Researcher: The target is a bacterial DUF433 domain-containing protein: MTAEQKARLSEVIWVDPERLSGTPCFKGTRVPVQHLLDYIEGSSTIDEFFQDYPSVTREQVIQFLELGKDQLVECVSS

The starting antibody Fv, with heavy (HC) and light (LC) chains each numbered sequentially, is: VH: EVQLQQPGPVLVKPGASVRMSCKASGYDFTDHSLNWVKQSHGKSLEWIGIINPRDGRTKYNQKFKGKATLTVDTSSSTAYMELNSLTSEDSAVYYCTRFPDGDEDEPGKTYWGQGTSVTVSS VL: DVVLTQTPLSLPVNIGDQASISCKSTKSLLPSNGIYYLDWYLQKPGQSPQLLIYLTSNRASGVPDRFSGSGSGTDFTLKISRVEAEDLGVYYCFQNDPHYTFGSGTKLEIK

Predicted structure:
């Protein structure tokens, strides 16, 4: 993971042992990234996720997903 | 120093609207959502709604949908709440507040305005 | 719809007594890693609410260690090990994301 990718990631998620026992959350929130996945993996929609967690922006979620995709593509290509 | 500054008491007539402000200072306004809370005289606290200043997105308590409208002006770091079609049941103190949101530098911090007292009388 | 019911509504105490306040939700709150988005506030007369406990059991900055919070599922408790005069006021539990609801309130007052 490049320094630029780490900098972009730190703008969308954060981790602290004192916040939900170190659970990764969307930056600026106490909303676990896993909650997004729970909605998508279940019968809920991403729009329902945004309605339930208004402090998480669509931009944050898109950046998180794009970074994850870029990292996985980089791993396969090397 | 974080502050949420609200205007002093207002007196309004039934059927009118009122718009009250919450001016934030001491932090980056778009980094934290703001909430509005009603407290009628001698009553408990009621959550009205939340607004995310980064994108203007809102969520409302069902009781206040159609009654309250939340907006922000990011250029002035100010949040607004408008209450319409006022009745005597809307007489209350209205707080703006920044609830705990997990900020690493302020993990257990909250900030409250001093409240705006709204009195609806004929 | 989640409703938070506090008991008792009024809690008269003597200085130095232990106090216990209950907050009960109508359905199990949504946990993350076993941690619940339940906060406790104190509102002293003439003041805005101040945070005491966040995420069920964490004391806010500057809050004395005589305050403690606990609970899970539907049942949450705030305890004060030794009440002092500065502790008087109304206590509210609050469920944050995703429900955003206050409890009914408990007035702590001197006998």
């Amino acid at each position: 993971m490049t320094a630029e990718q780490k900098a972009r990631l730190s703008e969308v998620i954060w981790v602290d042992p004192e916040r939900l026992s170190g659970t990764p959350c969307f930056k600026g929130t106490r909303v676990p990234v896993q909650h997004l996945l729970d909605y998508i993996e279940g019968s809920s929609t991403i729009d329902e996720f945004f309605q339930d967690y208004p402090s998480v922006t669509r931009e944050q979620v898109i950046q998180f997903l794009e970074l994850g995709k870029d990292q996985l593509v980089e791993c396969v290509s090397s | 120093e974080v502050q949420l500054q609200q205007p002093g008491p207002v007196l309004v007539k039934p059927g009118a609207s009122v718009r009250m402000s919450c001016k934030a200072s001491g932090y980056d306004f778009t980094d934290h959502s703001l909430n509005w809370v009603k407290q009628s005289h001698g009553k408990s606290l009621e959550w009205i709604g939340i607004i995310n200043p980064r994108d203007g997105r809102t969520k409302y308590n069902q009781k206040f949908k159609g009654k309250a409208t939340l907006t922000v002006d990011t250029s002035s770091s100010t949040a607004y709440m408008e209450l319409n079609s006022l009745t005597s049941e809307d007489s209350a103190v209205y707080y703006c507040t920044r609830f705990p949101d997990g900020d690493e530098d302020e993990p257990g911090k909250t900030y409250w305005g001093q409240g705006t007292s709204v009195t609806v009388s004929s | 719809d989640v409703v938070l019911t506090q008991t008792p509504l009024s809690l008269p105490v003597n200085i130095g007594d232990q106090a216990s306040i209950s907050c009960k939700s109508t359905k199990s709150l949504l946990p993350s890693n076993g941690i619940y988005y339940l906060d406790w506030y104190l509102q002293k007369p003439g003041q805005s609410p101040q945070l005491l406990i966040y995420l069920t059991s964490n004391r806010a900055s500057g809050v004395p260690d005589r305050f403690s919070g606990s609970g899970s599922g539907t049942d949450f408790t705030l305890k004060i090990s030794r009440v002092e005069a500065e502790d008087l006021g109304v206590y509210y539990c609050f469920q944050n994301d995703p429900h955003y609801t206050f409890g009914s309130g408990t007035k702590l007052e001197i006998k």

Modeller: All structures and outcomes here are computed predictions, untested by experiment.

Researcher: Does LC Y54D improve binding to the target?

Modeller: Yes, a large predicted improvement, making it the incumbent. The framework tyrosine only grazes target R30, whereas aspartate forms a salt bridge with it, a likely source of the gain. LC S32 also gains a hydrogen bond to target H35, while HC E104 leaves both target R19 and the like-charged D16.

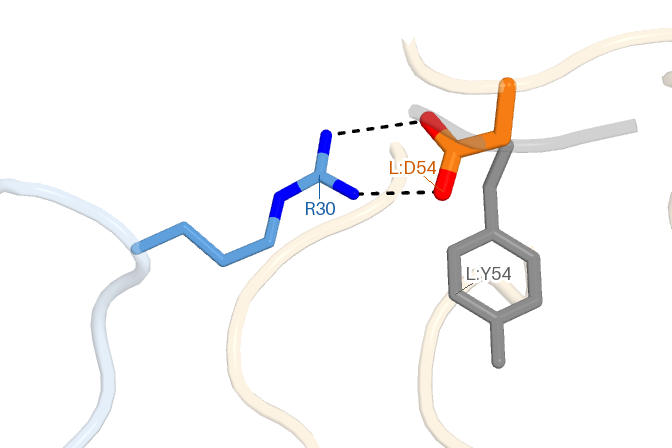
LC Y54D beside target R30, with the old side chain gray, the new one orange and target residues blue. These views use one predicted model apiece and draw its polar contacts as dashes; only those that persist from model to model count as bonds in the text.

Researcher: Is HC R57K/P100E predicted to be the better binder?

Modeller: No, it is predicted to be far worse. HC R57, in CDR-H2, hydrogen-bonds to the backbone of target Y53, P54 and V56. Lysine, lacking arginine's fork of donors, bonds only to the F50 backbone. HC P100E loses a backbone bond to target R30, and the pose shifts. Either edit could be responsible.

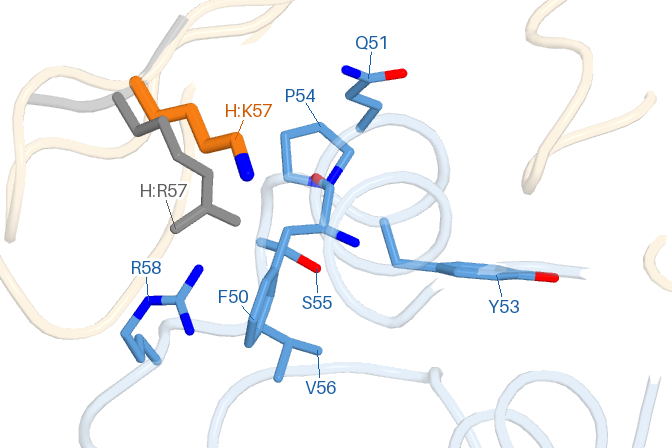
HC R57K with target F50, Y53, P54 and V56.

Researcher: How does HC R54Y with LC L55R alter recognition?

Modeller: Predicted recognition worsens sharply, and no reliable pose emerges. HC R54 normally rests on target T57, and LC L55 on target L20 and R30. Placing an arginine beside R30 may cause repulsion, but the edits cannot be separated.

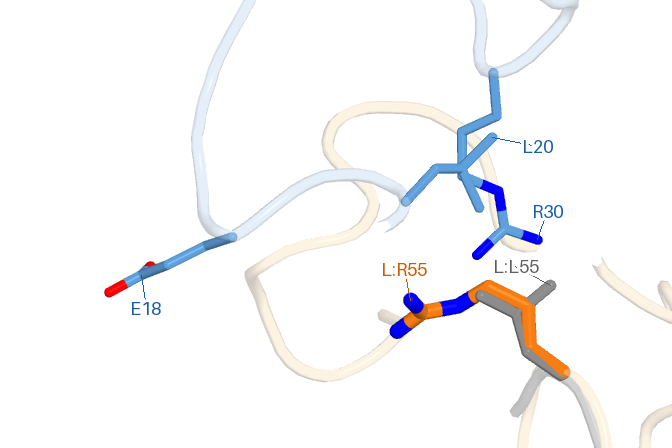
LC L55R, laid onto the earlier pose, with target E18, L20 and R30.

Researcher: My colleague asks whether HC D101T binds more poorly or more strongly than the incumbent.

Modeller: More poorly, by prediction. In CDR-H3, both residues merely brush the target around G28 and R30, and LC P98 loses its packing on target D52. Removing a negative charge near arginines may matter, but the contacts explain little.

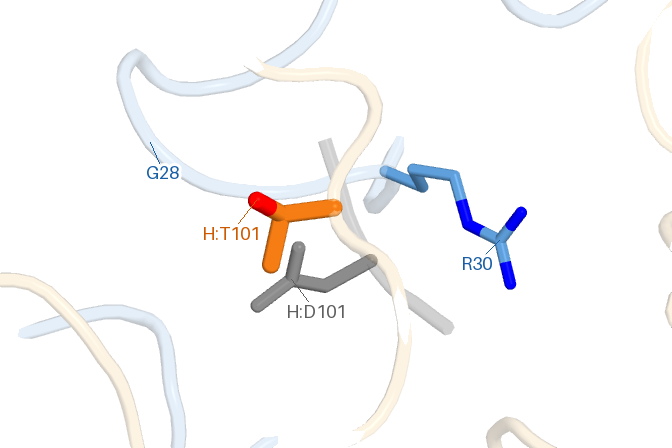
HC D101T near target G28 and R30.

Researcher: Does binding get worse or better with HC R54G/P100D and LC D54Y?

Modeller: Much worse, most likely, with no dependable pose predicted. The edits replace the residues that contact target T57 and hydrogen-bond to target R30, and they undo the new salt bridge to R30. Their separate costs are unknown.

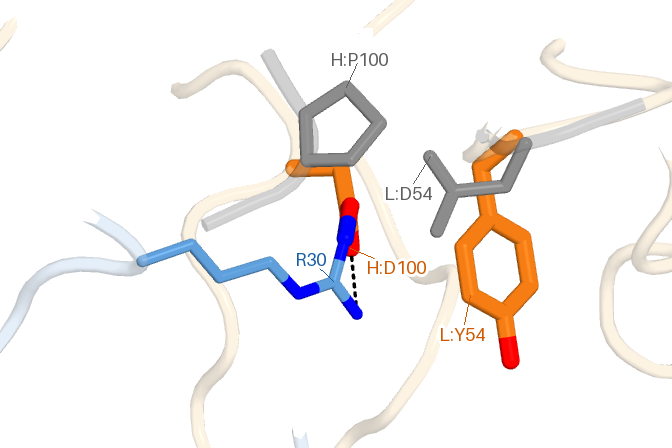
HC P100D and LC D54Y around target R30.

Researcher: Does LC P98K leave binding intact?

Modeller: Yes, predicted binding is essentially unchanged, so the incumbent stays. This CDR-L3 lysine keeps proline's packing on target D52 and Y53, adding a salt bridge to D52 and a hydrogen bond to target Y39. Lost hydrogen bonds elsewhere, including HC S33 to target S55, may offset that.

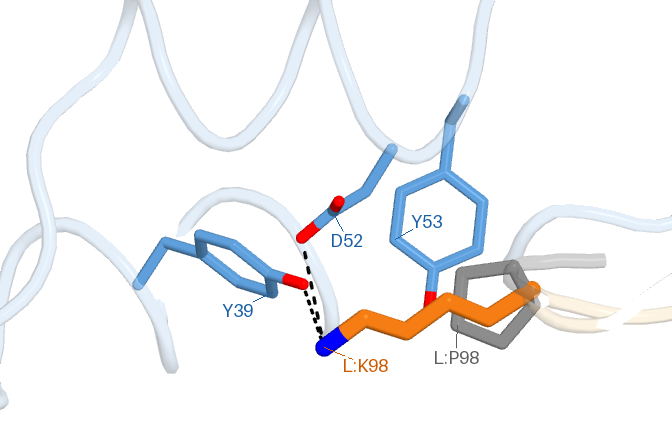
LC P98K with target Y39, D52 and Y53.

Researcher: Is HC K59Y an improvement?

Modeller: No, a large predicted regression. The CDR-H2 lysine packs on target P54 and hydrogen-bonds to the target Q51 backbone. Tyrosine packs on both but loses the bond, and HC S33, R54 and R57 each lose a contact. The ring may disturb this patch.

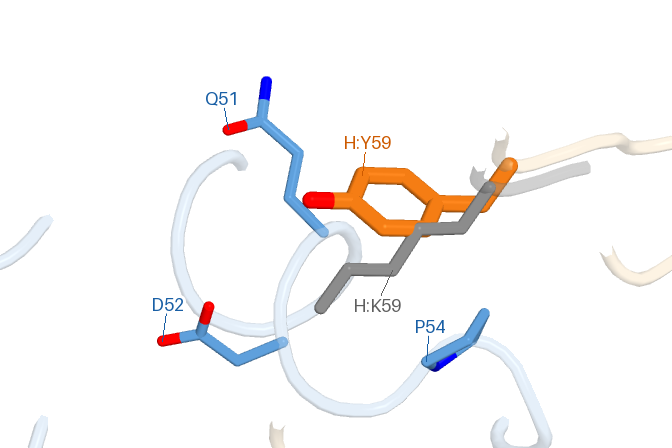
HC K59Y with target Q51, D52 and P54.

Researcher: Is HC E104P with LC N96G/P98K the better binder?

Modeller: Yes, it is predicted to be better, and all three edits carry forward. HC E104 has no stable contact, whereas proline packs on target W14, V15 and D16 without bringing like charges together. LC N96 only skims target R30, but glycine bonds to it through its backbone. LC K98 again engages target Y39 and D52. Since P98K alone is neutral, the gain probably needs at least one of the others.

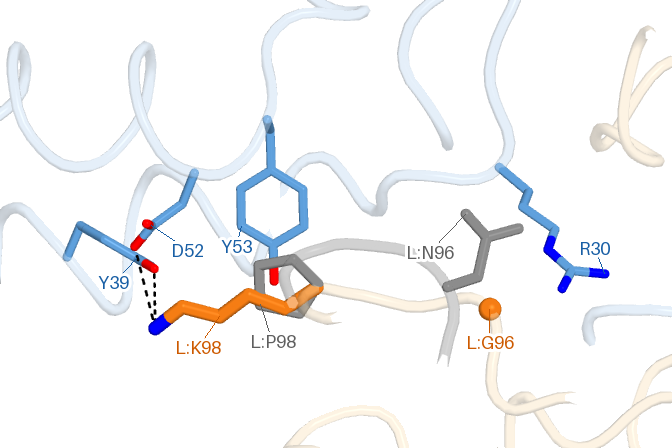
LC N96G/P98K with target R30, Y39, D52 and Y53.

Researcher: How does HC R57K with LC I35L/G96S change recognition?

Modeller: It worsens greatly in the prediction. HC K57 trades arginine's target backbone bonds for a salt bridge to target E59, and HC N52 loses its backbone bonds too. LC L35 keeps target L20 but loses S21, while LC S96 still bonds to target R30. Both variants containing R57K fare badly, which suggests arginine matters, though neither isolates it.

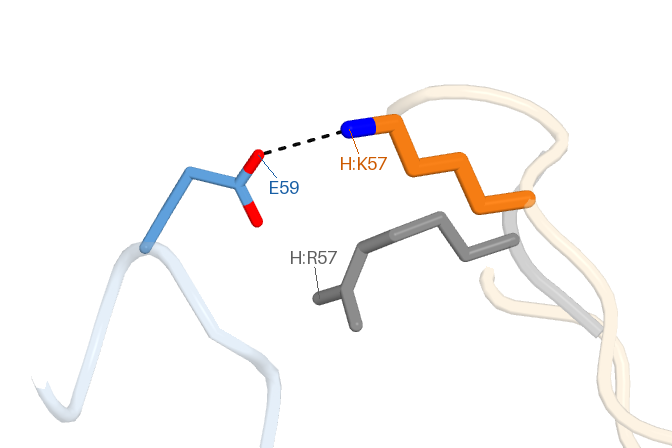
HC R57K near target E59, with the old binder laid onto the new pose.

Researcher: My colleague wonders whether LC D54G weakens or strengthens binding.

Modeller: It is predicted to weaken it greatly. In the incumbent, LC D54 now pairs with target R19. Glycine makes no lasting contact, and CDR-H3 loses packing on target W14 and D16. Aspartate outperforms both tyrosine and glycine, suggesting that negative charge suits this spot near two target arginines.

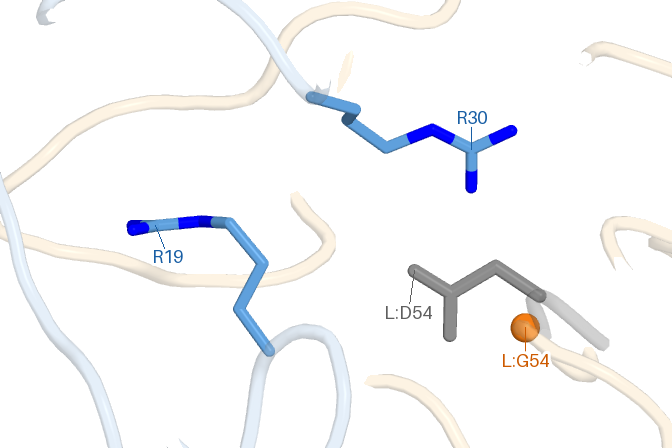
LC D54G with target R19 and R30.

Researcher: Is binding worse or better with HC D55Y?

Modeller: Far worse, the prediction says. Tyrosine packs on target T57, which the CDR-H2 aspartate hardly reaches. However, HC R57 loses its bonds to the target F50, P54 and V56 backbone and ends up near the like-charged target R58. The aspartate may help hold that arginine in place.

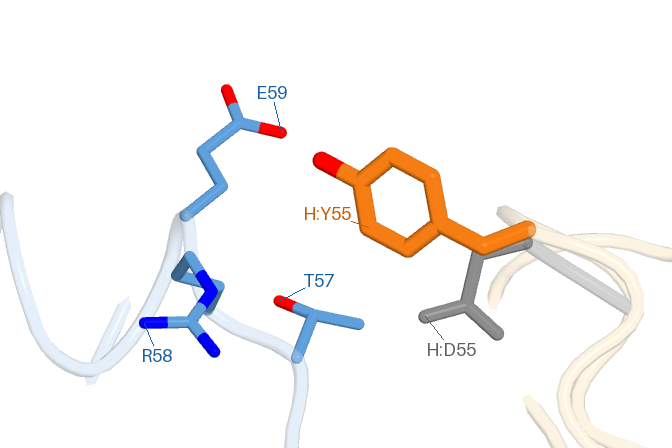
HC D55Y with target T57, R58 and E59.

Researcher: Does HC H32Y/R54H leave binding intact?

Modeller: Yes, and predicted binding improves, giving a new incumbent. In CDR-H1, the larger tyrosine packs on target W14 and G28, which histidine only grazes. HC H54 keeps the packing on target T57 and adds a hydrogen bond to target E59. Either or both may help.

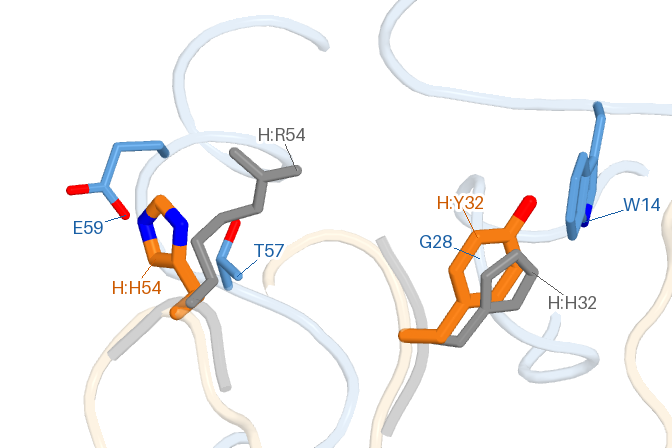
HC H32Y/R54H with target W14, G28, T57 and E59.

Researcher: Does HC D101H with LC I35T represent an improvement?

Modeller: No, predicted binding falls steeply. HC H101 still packs on target W14 and T29, and LC T35 on target L20, so the contacts do not explain it. Lost negative charge, or a more polar neighbor for the leucine, may contribute.

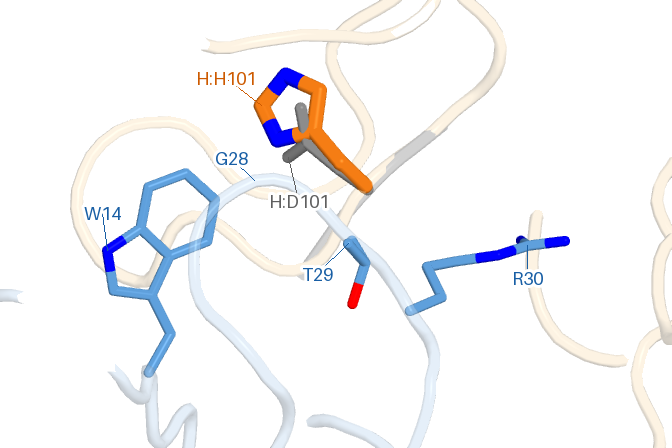
HC D101H with target W14, G28, T29 and R30.

Researcher: Is HC D31E with LC S32T predicted to bind better?

Modeller: No, it is predicted to be comparable and is not kept. Either acid at HC 31 only brushes target G28. The CDR-L1 threonine turns glancing contacts with target L20, T23 and P32 into packing, without evident benefit.

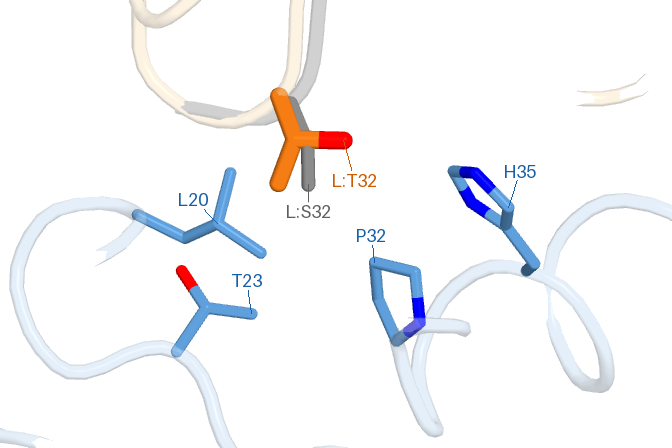
LC S32T with target L20, T23, P32 and H35.

Researcher: How does LC Y37D/L55I alter recognition?

Modeller: Predicted recognition worsens. LC Y37, in CDR-L1, packs on target L20, R30 and P32 and bonds to the R30 backbone. Aspartate trades all that for a salt bridge to R30. LC I55 loses leucine's contact with target R19, and LC G96 loses its bond to R30. Extra charge pairing apparently cannot cover these losses.

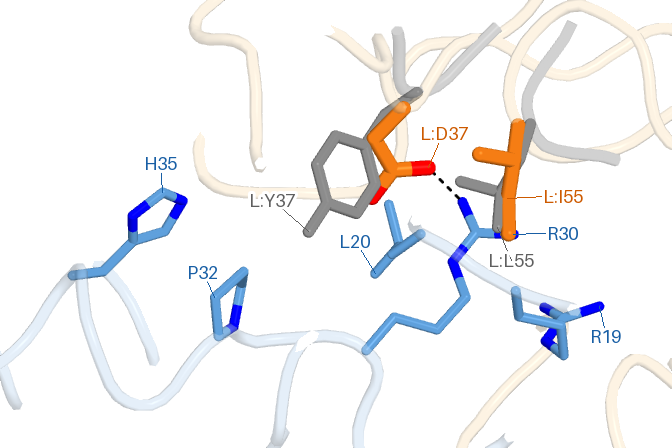
LC Y37D/L55I with target R19, L20, R30 and P32.

Researcher: My colleague asks how HC P100M/D103S compares with the incumbent.

Modeller: It is predicted to bind more poorly. HC M100 packs on target R30 and bonds to it through the backbone, where proline now makes little contact. But HC S103 largely loses aspartate's packing on target W14, and HC Y32 and D101 lose theirs too, which may outweigh the gain.

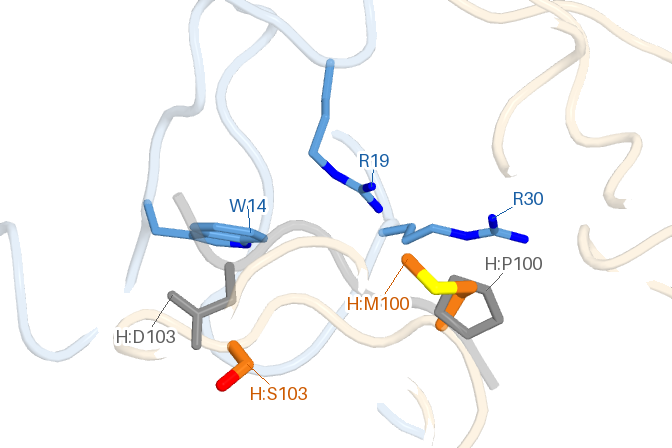
HC P100M/D103S with target W14, R19 and R30.

Researcher: Which design is best overall?

Modeller: The one with HC H32Y/R54H/E104P and LC Y54D/N96G/P98K, predicted to bind far better than the start through a confidently modelled interface: VH: EVQLQQPGPVLVKPGASVRMSCKASGYDFTDYSLNWVKQSHGKSLEWIGIINPHDGRTKYNQKFKGKATLTVDTSSSTAYMELNSLTSEDSAVYYCTRFPDGDPDEPGKTYWGQGTSVTVSS VL: DVVLTQTPLSLPVNIGDQASISCKSTKSLLPSNGIYYLDWYLQKPGQSPQLLIDLTSNRASGVPDRFSGSGSGTDFTLKISRVEAEDLGVYYCFQGDKHYTFGSGTKLEIK

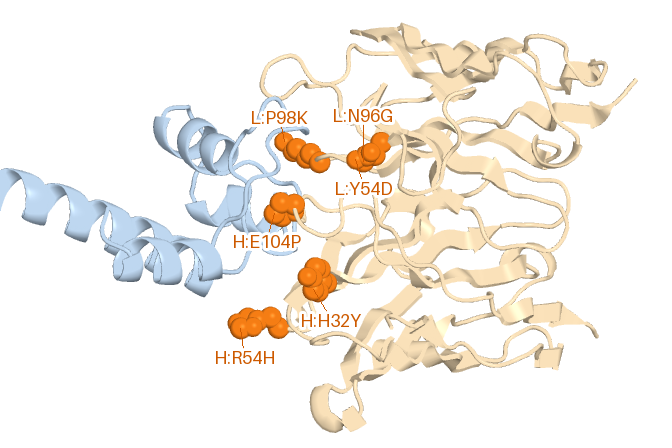
The final complex, with the target pale blue, the binder pale orange and side chains that differ from the start as orange spheres.

Researcher: What does this target want from a binder?

Modeller: The predictions favor an acid at LC 54, near target R19 and R30, the clearest gain from a single edit. R30 is also held by the acidic LC D39, the aromatic LC Y37 and the backbone of LC G96, while hydrophobic LC I35 and L55 cover target L20.

Along the target's stretch from F50 to V56, they favor hydrogen-bond donors that reach the backbone: HC N52, R57 and K59. Nearby, HC H54 meets target E59, and LC K98 pairs with target D52, though that edit is neutral alone. Around target W14, they favor packing from HC Y32, D101, D103 and P104.

They argue against tyrosine at HC 55 or 59, threonine at HC 101 and removing the LC 54 acid. Less certainly, since the edits come in combination, they disfavor replacing HC R57 or LC Y37, or putting positive charge at LC 55. A new contact seems a poor trade when it costs established backbone bonds or packing.